A binder for this site has to cover nonpolar side chains where a helix meets a pair of strands, while accommodating the polar and acidic groups around them. The target is a dinitrogenase iron-molybdenum cofactor biosynthesis domain-containing protein from Methanosarcinaceae, and its partner is a 70-residue minibinder. All structures and binding outcomes here are computed, not measured.

Target sequence: MSKMKICVTTKDNGPEAKTDPHFGRCAYFMFLDTDTIQHEFVKNPYAAESQGAGVQAAQYIADQGADMLICGNPGPNAVSVMETAGIRIVKYPEMKATEAVQKFLETNDI

Starting binder: SGESEEEVKERKRRVIEEVAEKIREILREEPGISGEELVEKAREFVSENIGDSPRNINLLIRVLISFLLN

The predicted pose of the binder on its target:
């Protein structure tokens, strides 16, 4: 059964949004739920944090029930949080979010 | 000998583009179509026209429609 929730860290919330090279300080999280044929952008509340933005973003993504993350370059502490939560991480920095999701599906048969 | 990894990726890319274009065509003809009805029509197109579709084609159709409707 091919049901999943995908998170993409993006620079903006428009139709041409690109993956943000900065994970914890990305501008937005795009959540795509394949069951509802919908996606939404959430402004990253941790983008301006003085410390721990990456770990906080990772915990937030895990709390939202994401099965996978397409992102730029998360630090090791953020990676640890997401891997402990069972989130598959794919690094496609500076790529249109639509292309990033399509590229993932082309290279993986899930 | 079988199909190389690069050949598999190129075939999937072609299928994705064909399906995306079909979805756009349906939207031009029926701009008020529901997302689930669009999924059904895209699946029918694949069944009738694409003999060697990816295993994850239903997921891929839903993803394509999500981006094209929003």
């Amino acid at each position: 059964m091919s049901k999943m929730k995908i998170c993409v860290t993006t620079k903006d919330n428009g139709p041409e949004a690109k993956t943000d090279p900065h994970f914890g300080r990305c501008a937005y999280f795009m959540f795509l739920d394949t069951d509802t044929i919908q996606h939404e952008f959430v402004k990253n509340p941790y983008a301006a944090e003085s410390q721990g933005a990456g770990v906080q973003a990772a915990q937030y993504i895990a709390d939202q029930g994401a099965d996978m993350l397409i992102c730029g370059n998360p630090g090791p502490n953020a990676v640890s949080v997401m891997e402990t939560a069972g989130i598959r991480i794919v690094k496609y920095p500076e790529m249109k979010a639509t292309e990033a999701v399509q590229k993932f599906l082309e290279t993986n048969d899930i | 000998s079988g199909e190389s990894e690069e050949e598999v990726k190129e075939r999937k890319r072609r299928v994705i583009e064909e399906v995306a274009e079909k979805i756009r065509e349906i939207l031009r003809e029926e701009p008020g179509i529901s997302g689930e009805e669009l999924v059904e029509k895209a699946r029918e197109f694949v069944s009738e026209n694409i003999g060697d579709s990816p295993r994850n084609i239903n997921l891929l159709i839903r993803v394509l429609i999500s981006f094209l409707l929003n």

Each variant is made from, and compared with, the template, meaning the best design so far. Substitutions are always in the binder, and the residues they are said to touch are the target's.

Could you check whether Ser66Asp gives the target a stronger partner than the template? Ser66, in the binder's third helix, rests against the target's Ile37 and Gln38 and hydrogen-bonds to His39.

Result: No, a weaker one is predicted, with no reliable placement on the target. A carboxylate is probably costly to strip of water so close to nonpolar Ile37.

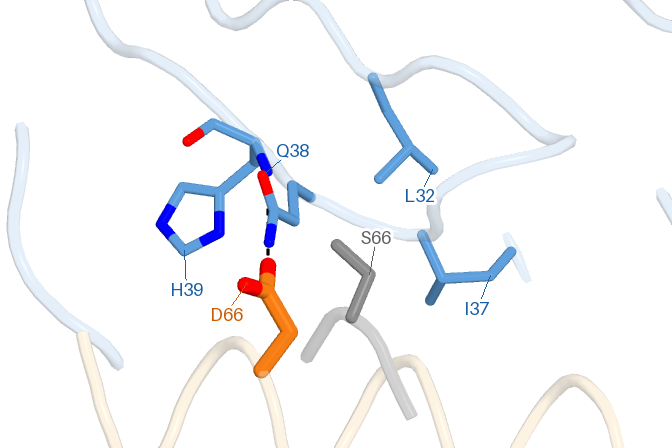
Ser66Asp, with the old side chain gray, the new one orange, and target Leu32, Ile37, Gln38 and His39 blue. Dashes in these pictures mark polar contacts in a single prediction; only those that persist from model to model count as bonds in the text.

Does binding get worse or better with Ile57Leu/Phe67Leu/Asn70Gln? Ile57 has no steady partner, Phe67 covers the target's Met30, Leu32, His39, Ala97, Thr98 and Val101, and Asn70 touches His39.

Result: Worse, most likely, according to the prediction. The binding position becomes uncertain. Leucine may cover less of the patch than the ring does, but the three substitutions cannot be separated.

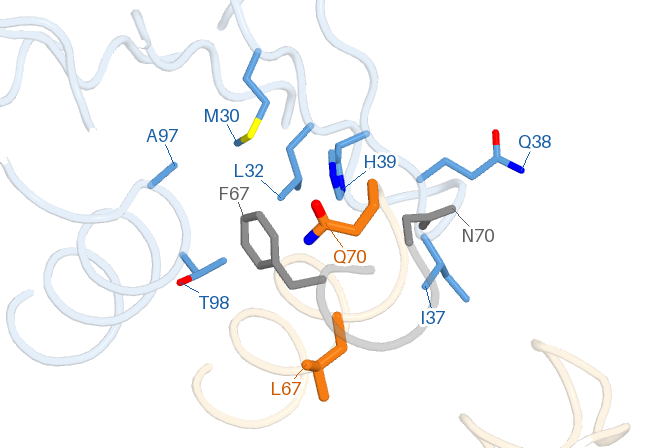
Phe67Leu/Asn70Gln overlaid on the template's pose, near target Met30, Leu32, His39 and Thr98.

How does Asn70Lys alter the way the binder recognises the target? Asn70, the binder's last residue, lies against the target's His39.

Result: Predicted recognition is about as good, and the template stays. The binder sits differently, however, with Lys70 grazing the target's Pro15, Glu16, Lys96 and Thr98, so this does not show that lysine suits the original spot.

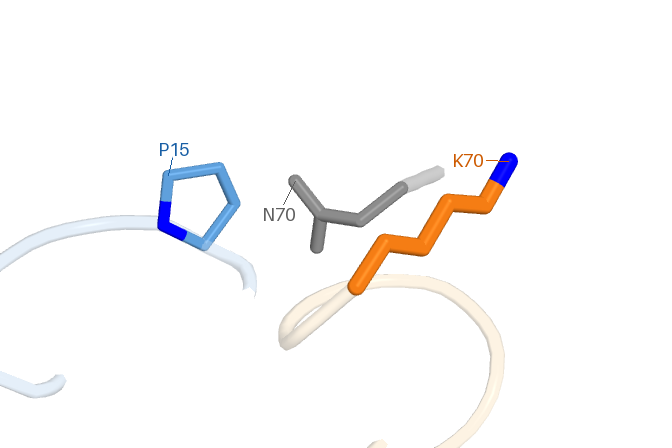
Asn70Lys near target Pro15, with the template overlaid on the variant's pose.

Does Lys12Ala/Arg13Gly/Leu60Ile give the target a stronger partner? In the first helix, Lys12 touches the target's Glu106, hydrogen-bonds to its backbone and forms a salt bridge with Asp109. Arg13 only brushes Glu106, as Leu60 does Leu105.

Result: No, an equivalent one is predicted, and the template stays. None of the new residues keeps a steady contact. The binder adopts another pose, which may compensate for the lost bonds.

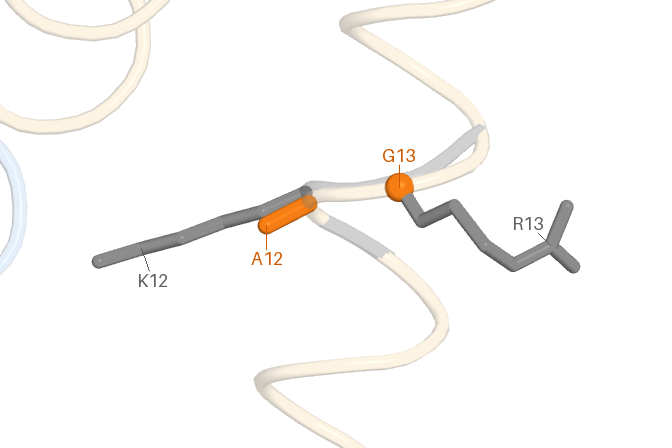
Lys12Ala/Arg13Gly, with the template overlaid on the variant's pose and no target residue near enough to draw.

Can you tell me whether binding gets worse or better with Glu36Arg/Arg62Phe? Glu36, in the binder's second helix, and Arg62, in its third, both lean on the target's Ile37.

Result: Most likely worse, as modelled. No dependable complex emerges. Reversing one charge and removing another may disturb the surface that meets Ile37, though either could be responsible.

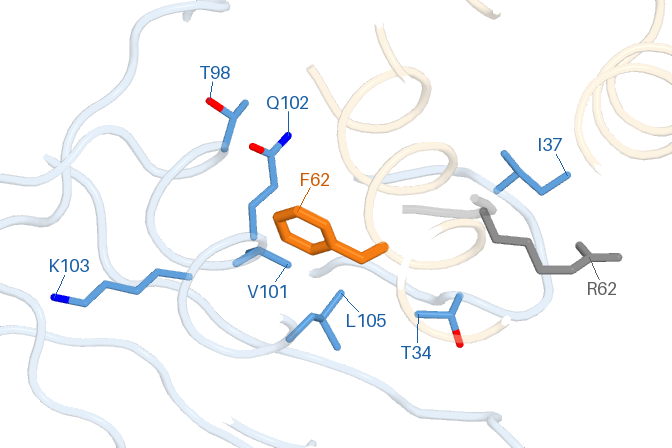
Arg62Phe overlaid on the template's pose, with target residues including Thr34, Ile37 and Leu105.

How does Ile16Asn/Arg55Tyr alter recognition? Ile16, in the first helix, lies against the target's Gln102 and Glu106, while the loop residue Arg55 touches Asp109.

Result: Recognition is predicted to worsen, leaving the new contacts unresolved. Losing nonpolar bulk at position 16 could be costly, as could losing a positive charge beside Asp109.

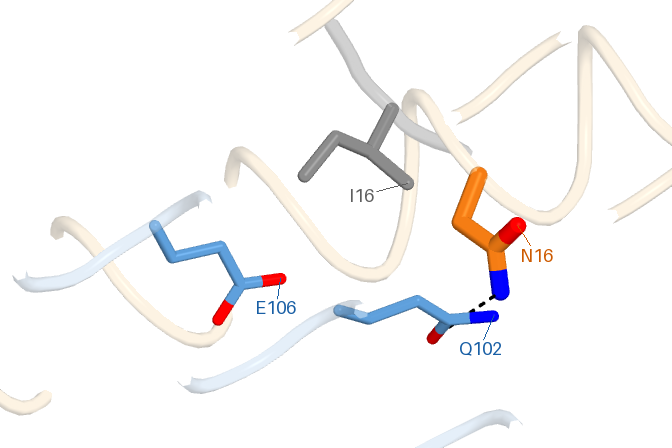
Ile16Asn beside target Gln102 and Glu106.

Could you check whether Ile16Val/Val63Leu makes a stronger partner? Ile16 meets the target's Gln102 and Glu106, and Val63, in the third helix, nestles among Leu32, Val101 and Leu105.

Result: No, a weaker one is expected, and it finds no convincing pose. Both substitutions preserve nonpolar character, so size or shape probably matters at one or both positions.

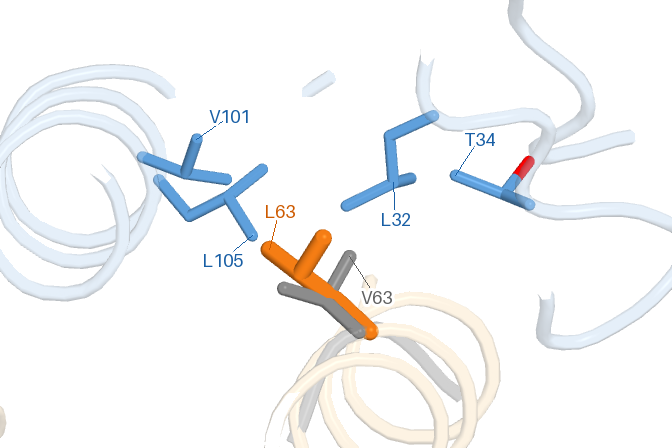
Val63Leu overlaid on the template's pose, among target Leu32, Thr34, Val101 and Leu105.

Does binding get worse or better with Ser66Ala? Ser66 touches the target's Ile37 and Gln38 and hydrogen-bonds to His39.

Result: Far better, by prediction, and this variant becomes the template. Ala66 keeps Ile37 and Gln38, adds Leu32, and hydrogen-bonds to His39 through its own backbone. A methyl group probably suits this partly nonpolar spot because it fits without burying a hydroxyl or, as with aspartate, a charge.

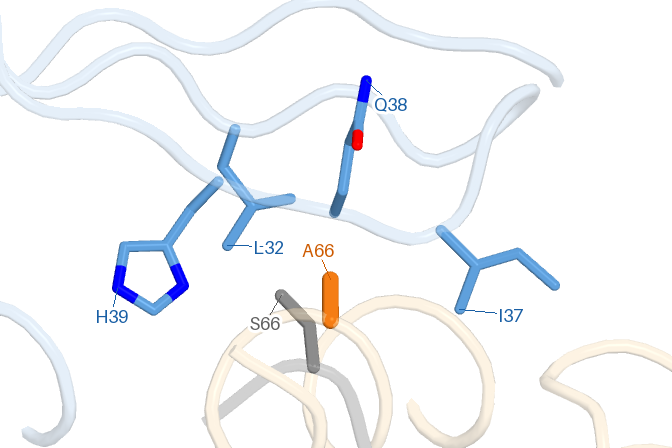
Ser66Ala beside target Leu32, Ile37, Gln38 and His39.

How does Lys9Arg/Ile65Ala alter the way the binder recognises the target? Lys9, in the first helix, touches the target's Thr107, and Ile65, in the third, presses against Ile37.

Result: Predicted recognition worsens greatly, and the binder cannot be placed with confidence. Removing nonpolar cover from Ile37 seems a likelier cause than exchanging two positive residues, although neither is tested alone.

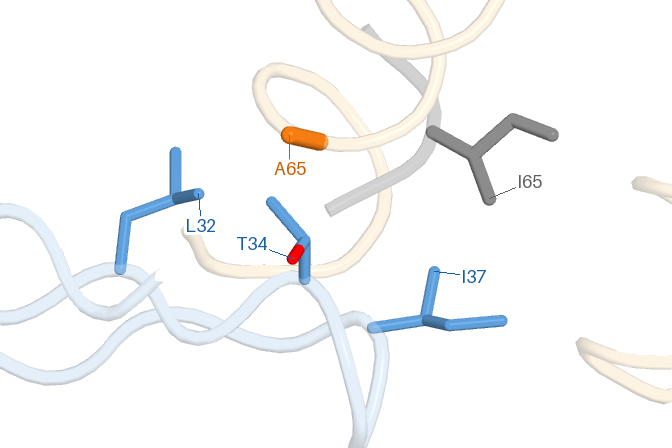
Ile65Ala overlaid on the template's pose, near target Leu32, Thr34 and Ile37.

Does Glu18Lys/Ala66Asp give the target a stronger partner? Glu18, in the first helix, has no lasting contact, while Ala66 fits against the target's Leu32, Ile37 and Gln38 and bonds through its backbone to His39.

Result: No, a far weaker one is predicted, without a trustworthy pose. Aspartate is the main suspect because it is also unfavorable alone, though Glu18Lys may contribute.

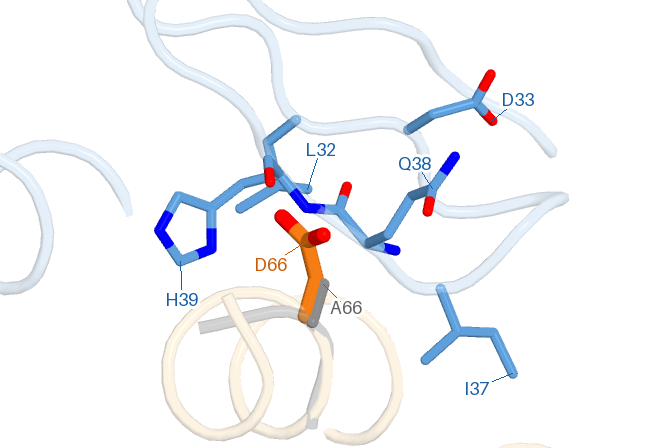
Ala66Asp overlaid on the template's pose, near target Leu32, Asp33, Ile37, Gln38 and His39.

Can you tell me, please, whether binding gets worse or better with Glu3Leu/Lys9Arg/Phe67Leu? Glu3, near the binder's start, has no steady partner, Lys9 touches the target's Thr107, and Phe67 covers Met30, Leu32, Thr98 and Val101.

Result: Better, most likely, as computed, and all three substitutions enter the template. Leu3 has no steady contact, Arg9 keeps Thr107, and Leu67 keeps all but Met30. Elsewhere, binder Ile16 gains the target's Leu105 as Leu59 loses it, and Asn56 trades hydrogen bonds for contact with Ile110. These shifts do not clearly explain the gain. Lys9Arg and Phe67Leu each appear in an earlier losing variant, so their company seems to matter.

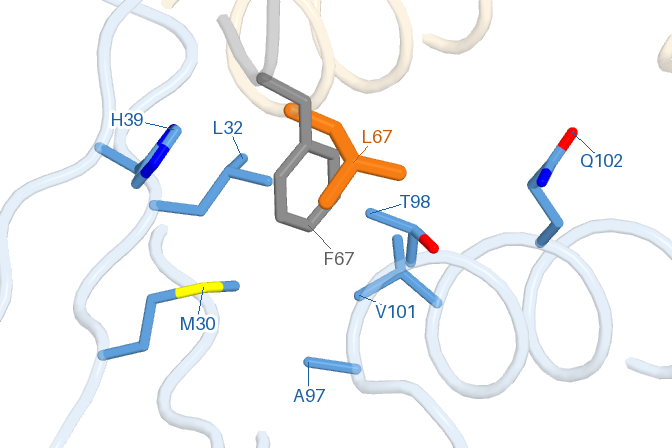
Phe67Leu among target residues including Met30, Leu32, Thr98 and Val101.

How does Ala20Asn/Leu59Phe alter recognition? Ala20, in the first helix, hardly reaches the target's Gln102, and Leu59, in the third, touches Ser2, Lys3, Thr34 and Ile110.

Result: Recognition is predicted to improve, and both substitutions are carried forward. Asn20 hydrogen-bonds to Gln102, while Phe59 covers Met4, Thr34, Leu105 and Ile110. Binder Arg13 also gains a salt bridge with the target's Glu106, and binder Glu17 no longer sits close to that like charge. Added polar pairing and the ring's more nonpolar surroundings may both help.

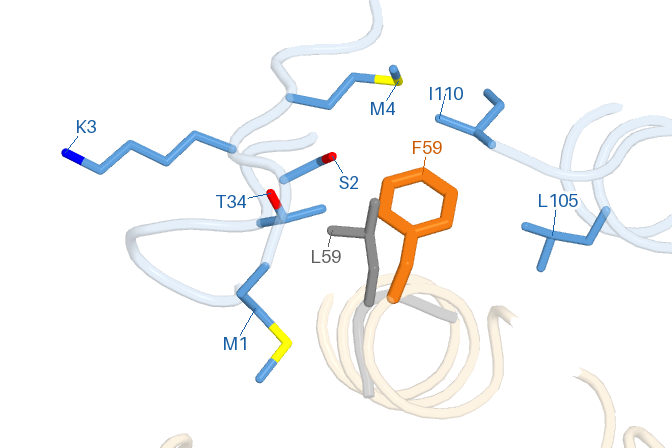
Leu59Phe among target residues including Met4, Thr34, Leu105 and Ile110.

Could you check whether Lys12Arg makes a stronger partner? Lys12 now hydrogen-bonds to the target's backbone at Leu105 and Asn108, touches Glu106 and forms a salt bridge with Asp109.

Result: No, an equivalent one is expected, so lysine stays. Arg12 retains only Glu106. Binder Ile16 regains Leu105, and Asn56 moves its hydrogen bond from the backbone of Asn108 to that of Ile110. These adjustments may offset the loss, or lysine's bonds may contribute little.

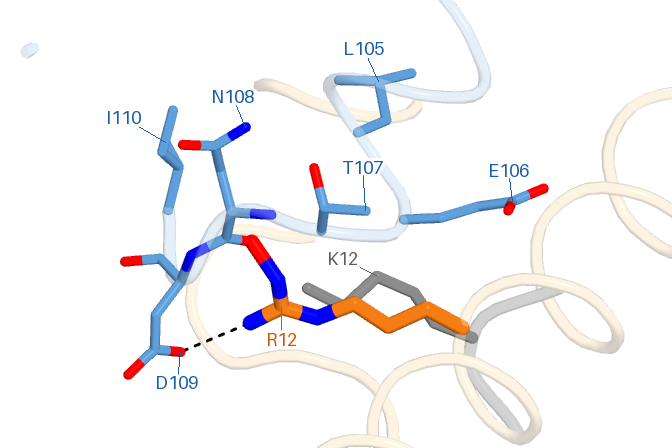
Lys12Arg beside the target stretch from Leu105 to Ile110.

Does binding get worse or better with Ile16Ser/Ala66Ser/Leu69Ile? Ile16 touches the target's Gln102, Ala66 meets Leu32, Ile37 and Gln38, and Leu69, in the binder's tail, rests on Gln38. The backbones of Ala66 and Leu69 both hydrogen-bond to His39.

Result: Far worse, by prediction. In an altered pose, Ser16 has no steady partner, Ser66 bonds to Gln102, and Ile69 touches Leu32, Ile37, His39 and Thr98. Undoing the favorable Ser66Ala probably accounts for some of the loss.

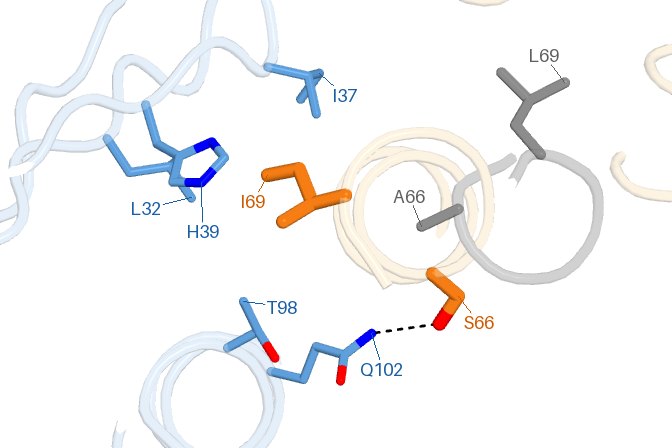
Ala66Ser/Leu69Ile near target Leu32, Ile37, His39, Thr98 and Gln102, with the template overlaid on the variant's pose.

How does Lys12Arg/Asn70Gln alter recognition? Lys12 engages the target's Leu105, Glu106, Asn108 and Asp109, and Asn70 lies against His39.

Result: Modelled recognition worsens. Arg12 again keeps only Glu106, Gln70 merely skims His39, and binder Ala66 and Leu67 each lose a backbone hydrogen bond to that histidine. Since Lys12Arg alone is about neutral, Asn70Gln is the likely cause, perhaps because its longer side chain unsettles the end of the helix.

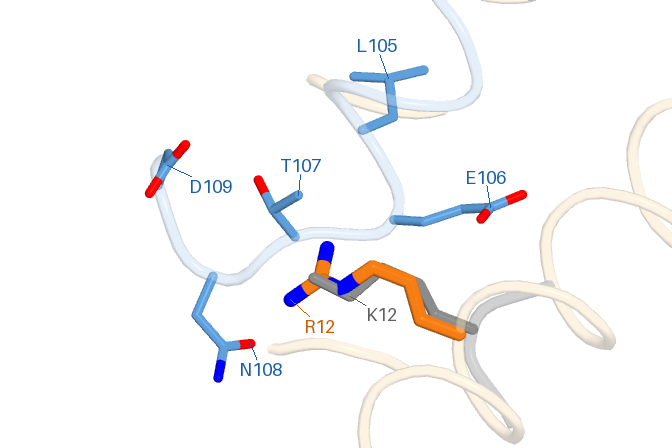
Lys12Arg beside the target stretch from Leu105 to Asp109.

Does Val63Trp/Ile65Phe give the target a stronger partner? Val63 sits against the target's Leu32 and Leu105, and Ile65 against Ile37.

Result: No, a far weaker one is predicted, with no well-defined arrangement. The rings may be too bulky for the third helix to seat itself, consistent with the earlier loss involving Val63Leu, but neither position is changed alone.

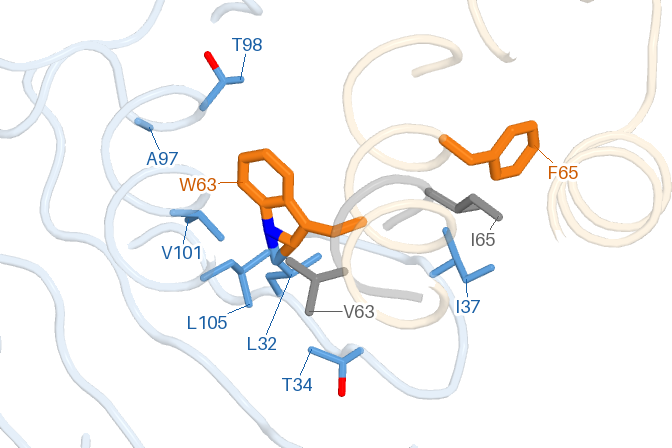
Val63Trp/Ile65Phe with target residues including Leu32, Ile37, Val101 and Leu105.

Can you tell me whether binding gets worse or better with Ile16Val/Leu64Gln? Ile16 touches the target's Gln102, and Leu64, in the third helix, touches both Gln102 and Leu105.

Result: Far worse, as computed. Val16 only grazes Gln102 and Glu106, Gln64 scarcely reaches Gln102, and binder Asn20 loses its hydrogen bond to that glutamine. Shortening one side chain and making the other polar probably loosens the fit along the target's helix.

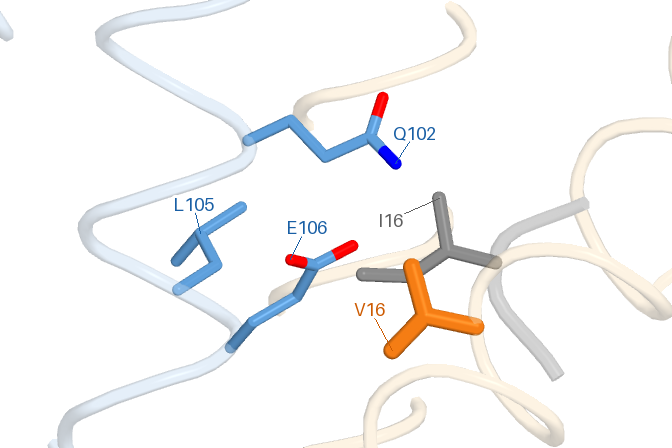
Ile16Val beside target Gln102, Leu105 and Glu106.

The best design overall carries Glu3Leu/Lys9Arg/Ala20Asn/Leu59Phe/Ser66Ala/Phe67Leu. It is predicted to bind far better than the starting binder, with a confidently modelled interface.

Final binder: SGLSEEEVRERKRRVIEEVNEKIREILREEPGISGEELVEKAREFVSENIGDSPRNINFLIRVLIALLLN

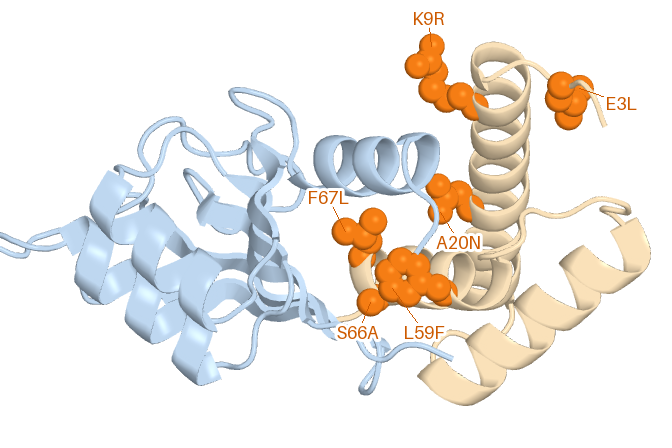
The final complex, with the target pale blue, the binder pale orange, and side chains that differ from the start as orange spheres.

What does this target want from a binder? The predictions favor a closely fitted, largely nonpolar third helix over the target's Leu32, Ile37, Val101 and Leu105. The clearest preference is for alanine at binder position 66, ahead of serine and aspartate. Around it they favor phenylalanine at 59, valine at 63, leucine at 64 and isoleucine at 65, with leucine sufficient at 67, although this evidence comes from combined substitutions. The binder's end holds the target's His39 through backbone hydrogen bonds, with asparagine apparently better than glutamine at 70.

On the first helix, the predictions favor isoleucine at 16 and asparagine at 20 against the target's Gln102. Positive side chains at 9, 12 and 13 face the acidic end of the target, though their necessity is unproven, and lysine and arginine serve about equally at 12. The predictions argue most directly against aspartate at 66. They also caution against shorter or polar residues at 16, extra bulk at 63, a polar residue at 64, large size changes at 65, and altering the charged pair at 36 and 62.